The target is a DUF4259 domain-containing protein from Streptomyces.

Target sequence: MGSWGTNIFESDETLDLLDEFTEAEDATTALQIVETALASAASYDEVMEASVGARAVAAGAIVAESCQPGSLAAFGAVETEGPRIFATDELIQLALRAVDAAWGPDSEWMDLWIESGDELEYAARIEKIRNALNSQNSRIRD

Starting minibinder sequence: SEEEAAHDAKFEAYMAELREAARNAKSGGEYQRLNTMMERLEIPREMRKNPGAKKEYRAESRRRRQ

The predicted pose of the binder on its target:
């Protein structure tokens, strides 16, 4: 997999998803791109292909931006402008399930990071995504 | 190797930080969140150290999804 660092958007597959999102013609299409990537990972019943895992992580980071502005820049995205999506509770829960599946024992995406020896760094990024996704439940803490 | 030892030390240092945070947790929710973080970090660690563990973790994951 083409990666040049351990941040979320320092890989070909995650940037491809982000590009699809930012280039979407409208917010409905952008939301569909995100939901499809998340749903694919959340419902996977076999060993998850690395591309499915990478796209789910990227989509989770996009939802995290809606929950906690500034997340995409923190995850290494250079271009952070795009359609605005609203992170409903349903979307947030889908993102949490998808990210957990993509960073889990059935995921070839996680396998690649283990093989490179960067699993600790990447796990820390995943936890930041999860924290941002959960930030909606504690609006006044900071 | 020196590389593996450095990697292990970095992992253990992070786990020590999480354990300390868990000891100082101000709520049951915070404690459970930290405990979940530590549990989730062990999976890629064990899969790296023991190829057989990968098969077992995958079998367990599939059972939970059913």

All structures and effects on binding described here are computed, not measured.

## Mutant 1: H7N

H7N puts a small amide in the binder's first helix. The starting design has no reliably predicted pose, so His7 has no known partners. The mutant scores level with the start, its placement remains uncertain, and the substitution is dropped.

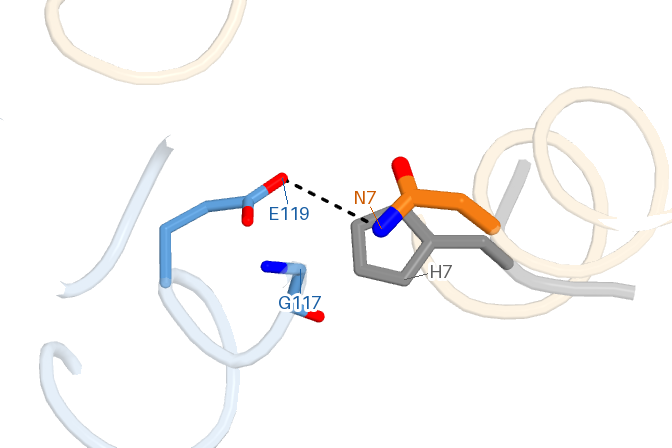
H7N near target Gly117 and Glu119, with the old side chain in gray, the new one in orange and target residues in blue. In every panel, a dashed line is a polar contact in that particular model; the discussion ignores those that don't recur across predictions.

## Mutant 2: I43R and R65M

I43R adds a positive charge to the binder's second helix, and R65M removes one from the third. Neither original residue has established contacts. The pair scores below the start and is discarded. With no dependable pose, there are no contacts to explain why.

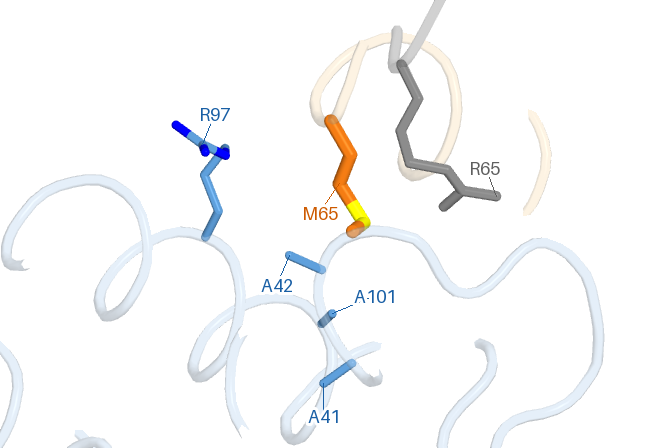
R65M with target Ala41, Ala42, Arg97 and Ala101, the old binder superimposed on the new pose.

## Mutant 3: Y57E

Binder Tyr57, in the third helix and without known partners, becomes an acid. The mutant scores about the same as the start and still finds no definite site, so tyrosine stays.

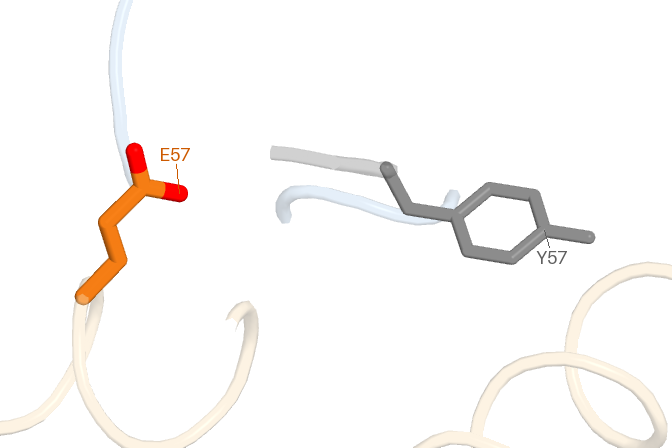
Y57E, with the old binder superimposed on the new pose and no target residue near enough to draw.

## Mutant 4: K54L and R65F

Hydrophobic side chains replace two basic residues of the binder's third helix, neither with assignable contacts. The design scores much as before, and the pair is set aside. Its pose is still unresolved, so this says little about either position at a formed interface.

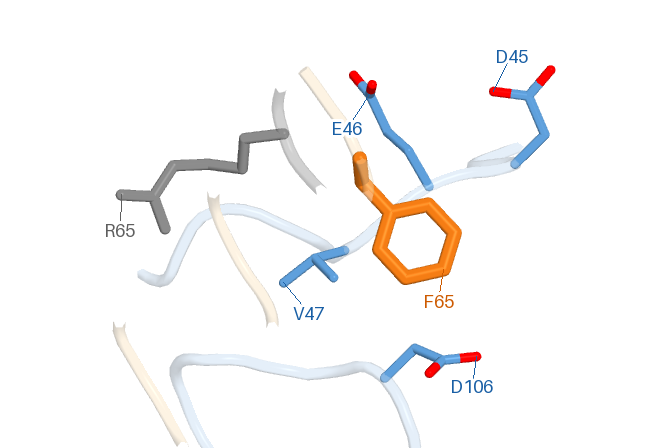
R65F with target Asp45, Glu46, Val47 and Asp106, the old binder superimposed on the new pose.

## Mutant 5: K10R

K10R exchanges one positive side chain for another in the first helix, where binder Lys10 has no defined partner. The mutant scores on a par with the start. This conservative change leaves the placement in doubt and is not kept.

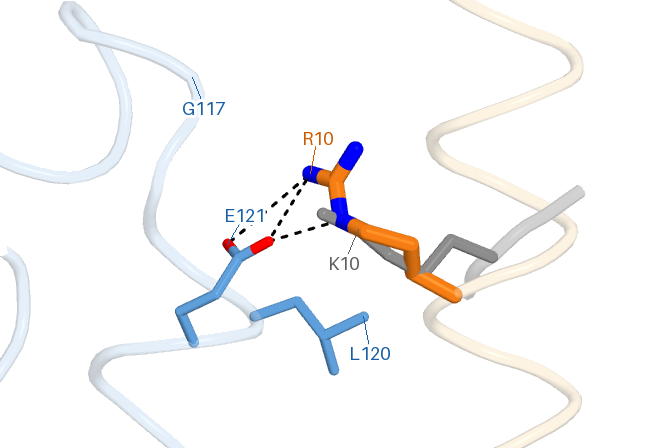
K10R near target Gly117, Leu120 and Glu121.

## Mutant 6: P44K

Binder Pro44, whose contacts are likewise unknown, sits in the second helix and is replaced by lysine. This mutant scores below the start, again without a trustworthy pose, and is dropped. Proline often disrupts helices, but removing it is evidently not enough here.

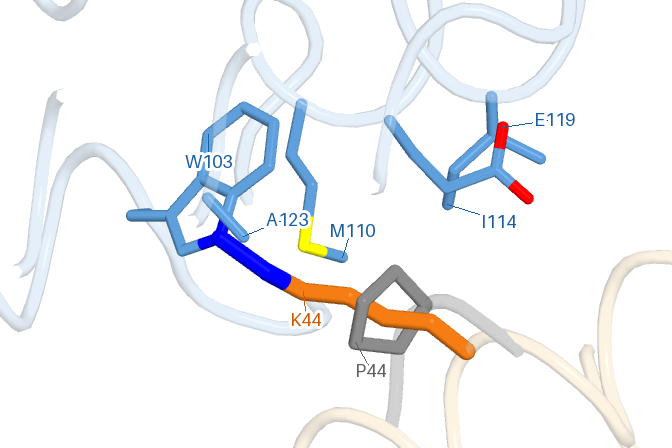
P44K near target Trp103, Met110, Ile114, Glu119 and Ala123.

## Mutant 7: H7K and R33T

H7K places a lysine in the binder's first helix, while R33T shortens and neutralizes a side chain in the second. Neither old residue has identifiable partners. Together they score even with the start, leave the pose unsettled and are not retained.

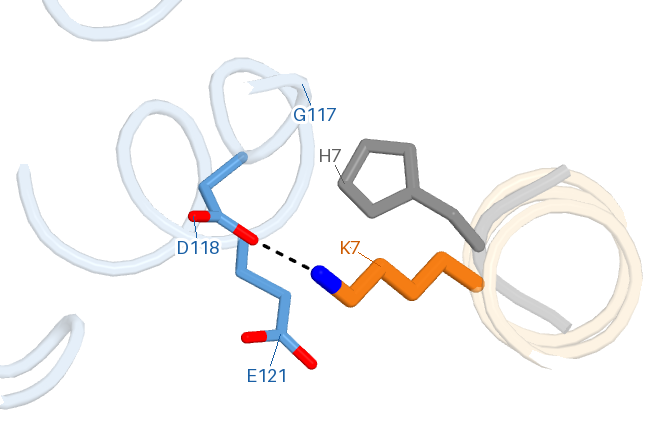
H7K with target Gly117, Asp118 and Glu121, the old binder superimposed on the new pose.

## Mutant 8: P44Y

Binder Pro44, still without assigned contacts, now becomes tyrosine. The mutant scores far above the start and becomes the best design so far.

A confident pose emerges. Binder Tyr44 lies against target Trp103, Gly104, Pro105, Met110, Ile114 and Glu119, and hydrogen-bonds to the backbone of Trp103. Since lysine brought no gain here, the likely cause is the tyrosine itself: a broad ring suits this largely nonpolar patch, and its hydroxyl can pair with exposed backbone.

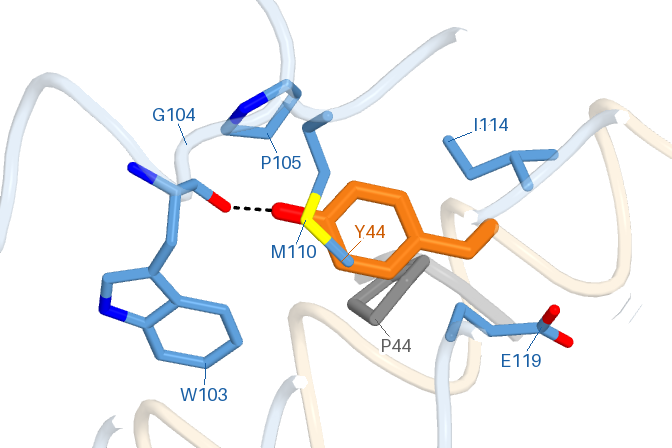
P44Y among target Trp103, Gly104, Pro105, Met110, Ile114 and Glu119.

## Mutant 9: I43M and K54E

In the new pose, binder Ile43 rests on target Pro105, and binder Lys54 forms salt bridges with target Asp111 and Glu115. Changing them to methionine and glutamate gives a mutant that scores below the best design so far, so both are left behind.

Met43 still touches Pro105, but Glu54 has no lasting partner. Binder Ser61 gains contact with Pro105 as binder Arg40 loses it, and binder Tyr44 slips from target Gly104 and Glu119. Placing an acid opposite two acids is a plausible cause, although the substitutions are not tested separately.

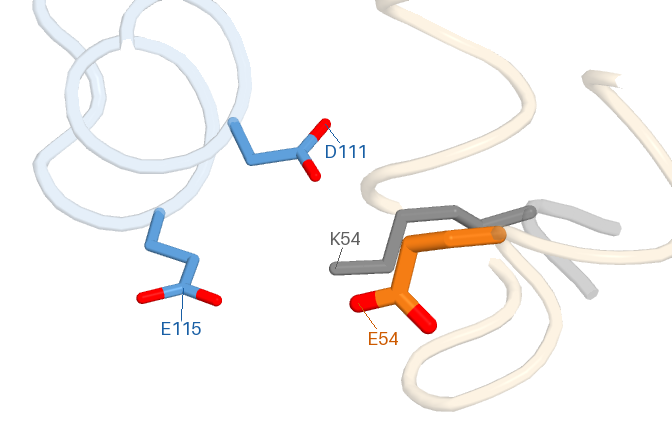
K54E opposite target Asp111 and Glu115.

## Mutant 10: I43Y and R65T

I43Y enlarges the binder residue on target Pro105. R65T removes an arginine that forms a salt bridge with target Asp106 and both touches Asp45 and hydrogen-bonds to its backbone. The combination scores below the best design so far and is rejected.

Tyr43 keeps the Pro105 contact and adds a hydrogen bond to its backbone, while binder Tyr14 gains one to target Glu127. However, Thr65 makes no persistent contact, binder Leu41 leaves target Leu120, and binder Tyr44 loses Gly104 and Pro105. Either the missing salt bridge or the disturbed central packing could outweigh the new bonds.

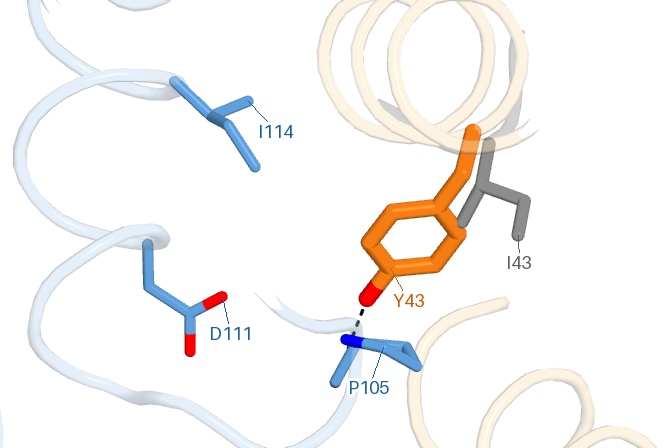
I43Y with target Pro105, Asp111 and Ile114.

## Mutant 11: Y14K

Binder Tyr14, in the first helix, leans on target Ala124. With lysine in its place, the mutant scores far below the best design so far, and tyrosine is retained. The complex no longer has a reliable pose. The ring may supply nonpolar cover, or support the binder's own helices, in a way that a flexible charged chain cannot.

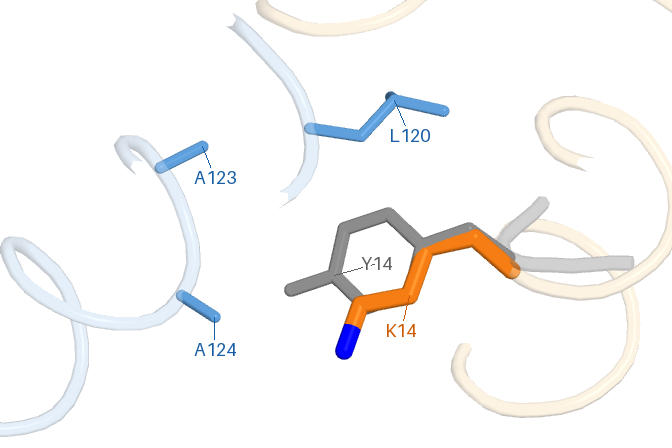
Y14K near target Leu120, Ala123 and Ala124.

## Mutant 12: K10W and L41V

K10W replaces a binder lysine that forms a salt bridge with target Glu121, and L41V shortens a binder leucine that touches target Leu120. The result scores far below the best design so far and is abandoned. The pose becomes uncertain again. Lost charge pairing, tryptophan's bulk and valine's shorter reach are all possible causes that this pair cannot distinguish.

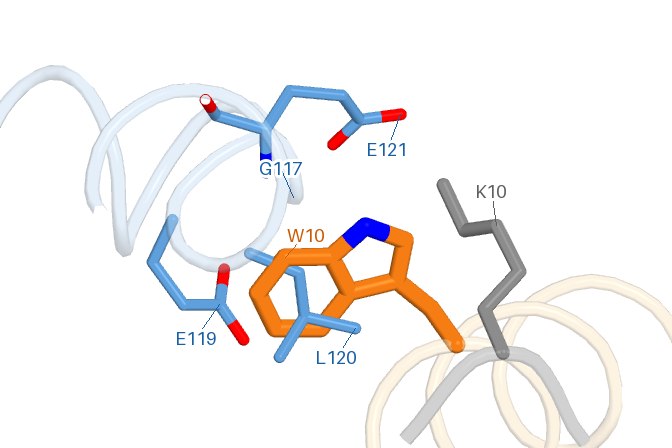
K10W with target Gly117, Glu119, Leu120 and Glu121, the mutant superimposed on the earlier design's pose.

## Mutant 13: R48Y

Binder Arg48, a turn along the second helix from Tyr44, lies against target Ile114 and hydrogen-bonds to its backbone. Tyrosine here scores far below the best design so far and is not kept. No dependable pose survives, perhaps because a rigid ring cannot fit this spot while reaching the same backbone.

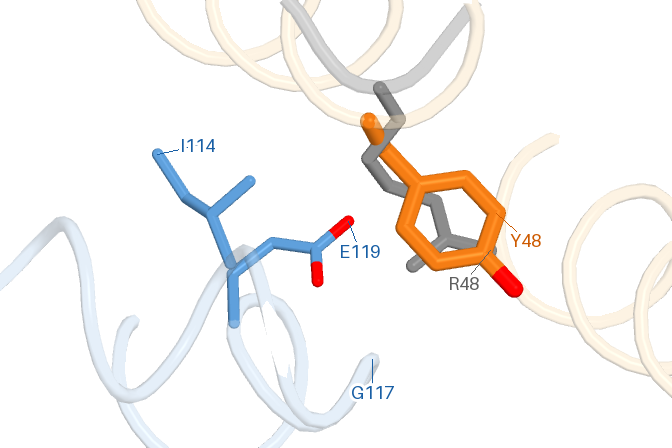
R48Y near target Ile114, Gly117 and Glu119.

## Mutant 14: M47W and R62M

Binder Met47, in the second helix, only grazes target Pro105 and Ile114, while Arg62, in the third, has no stable target contact. They become tryptophan and methionine, respectively. The mutant scores above the best design so far, and both substitutions are carried forward.

Trp47 packs against Pro105 and Ile114, and Met62 settles on target Glu46 and Val47. Binder Tyr44 trades its packing on target Gly104 for a hydrogen bond to that residue's backbone, and binder Ile43 leaves Pro105. Fuller nonpolar contact probably helps, but neither substitution can be credited alone.

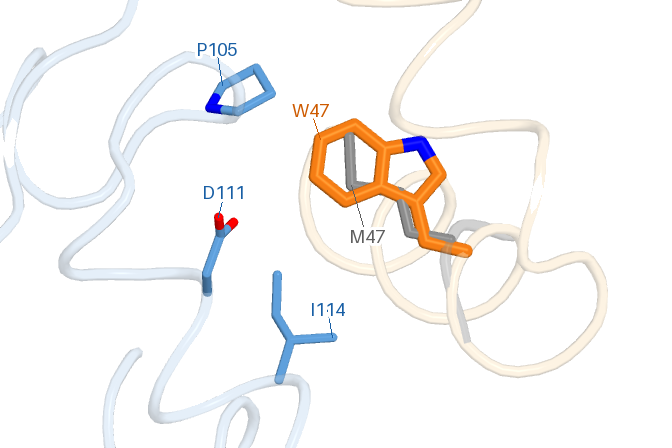
M47W with target Pro105, Asp111 and Ile114.

## Mutant 15: R33W

Binder Arg33 forms a salt bridge with target Glu127 but also lies against the like-charged target Arg130. The tryptophan mutant scores level with the best design so far, so arginine remains.

Trp33 touches target Trp103, Ile126 and Arg130, and binder Tyr14 gains a hydrogen bond to Glu127. These gains and the relief of repulsion may simply offset the lost salt bridge.

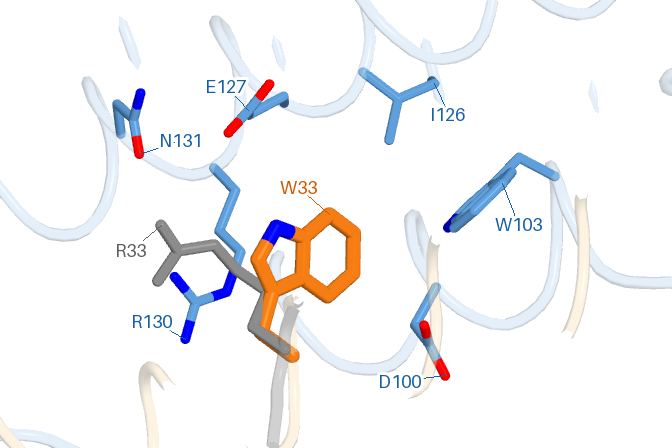
R33W with target Asp100, Trp103, Ile126, Glu127, Arg130 and Asn131.

## Mutant 16: F11I

Binder Phe11, in the first helix, packs against target Leu120. Substituting isoleucine yields a design that scores below the best so far, and phenylalanine stays. Ile11 merely brushes target Glu119 and Leu120, suggesting that this position needs reach and surface area as well as hydrophobicity.

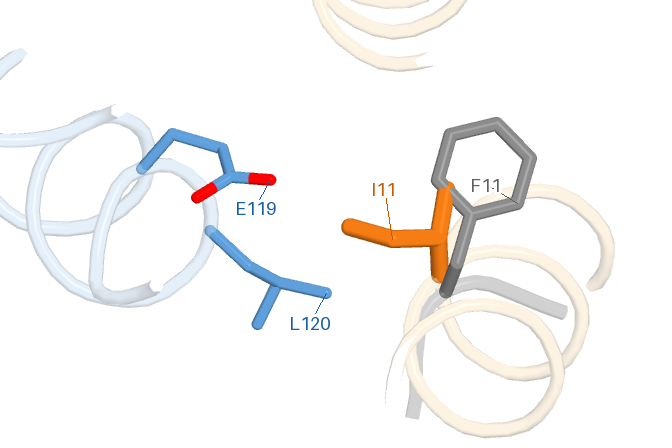
F11I beside target Glu119 and Leu120.

## Mutant 17: R48Q

Binder Arg48, which contacts target Ile114 and hydrogen-bonds to its backbone, now becomes glutamine. This mutant scores above the best design so far and replaces it.

Gln48 preserves both interactions and adds a hydrogen bond to target Glu119. Binder Leu41 also gains contact with Glu119, and binder Tyr44 again packs on target Gly104. Taken with the tyrosine result at position 48, this suggests a preference for a slim, flexible hydrogen-bond donor, with no need for a positive charge.

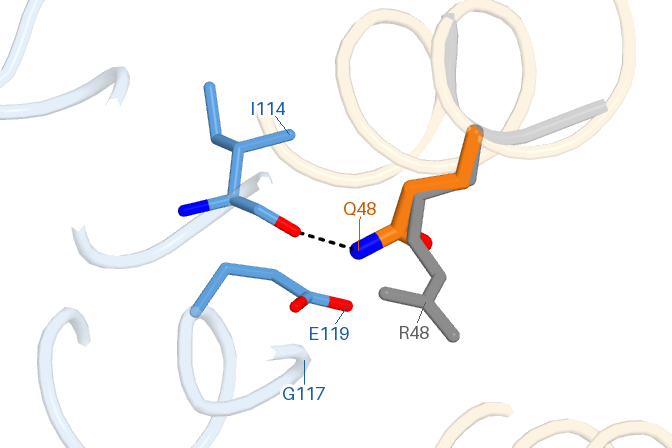
R48Q with target Ile114, Gly117 and Glu119.

## What the target asks of a binder

The best design overall carries P44Y, M47W, R48Q and R62M. It scores far above the start and has a confidently predicted interface.

Final sequence: SEEEAAHDAKFEAYMAELREAARNAKSGGEYQRLNTMMERLEIYREWQKNPGAKKEYRAESMRRRQ

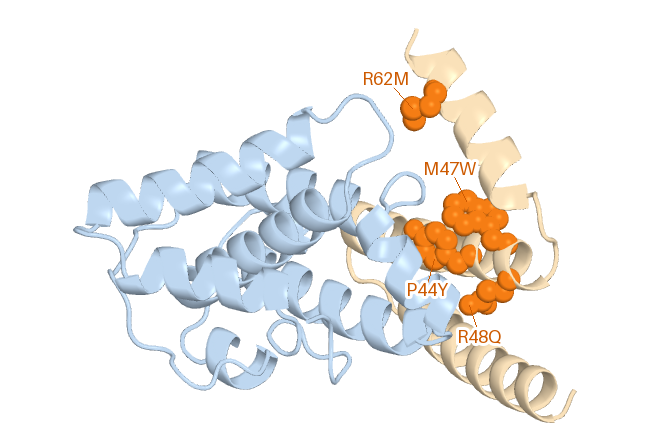
The final complex, with the target in pale blue, the binder in pale orange and side chains that differ from the start as orange spheres.

The predictions favor an interface centered on the binder's second helix. Tyr44 is its anchor, covering the target's Trp103, Pro105, Met110 and Ile114 while hydrogen-bonding to backbone. Next to it, they favor a compact polar donor, Gln48, for target Ile114 and Glu119. Trp47 and Met62, supported only as a pair, extend the nonpolar contact over target Pro105, Ile114 and Val47.

Around target Leu120, the models favor large hydrophobic side chains: binder Phe11 and Tyr14, with Leu41 alongside. The target's acidic residues are met by positive ones, with binder Arg40 at Asp100, Lys54 at Asp111 and Glu115, Arg58 at Asp111, and Arg65 at Asp106, though none of these pairings is tested in isolation. Binder position 33 accepts arginine or tryptophan about equally.

The predictions disfavor lysine at binder positions 14 and 44, isoleucine at 11 and tyrosine at 48. Less certainly, since the evidence comes from double mutants, they argue against giving up the salt bridges at binder positions 10, 54 and 65 or shortening Leu41.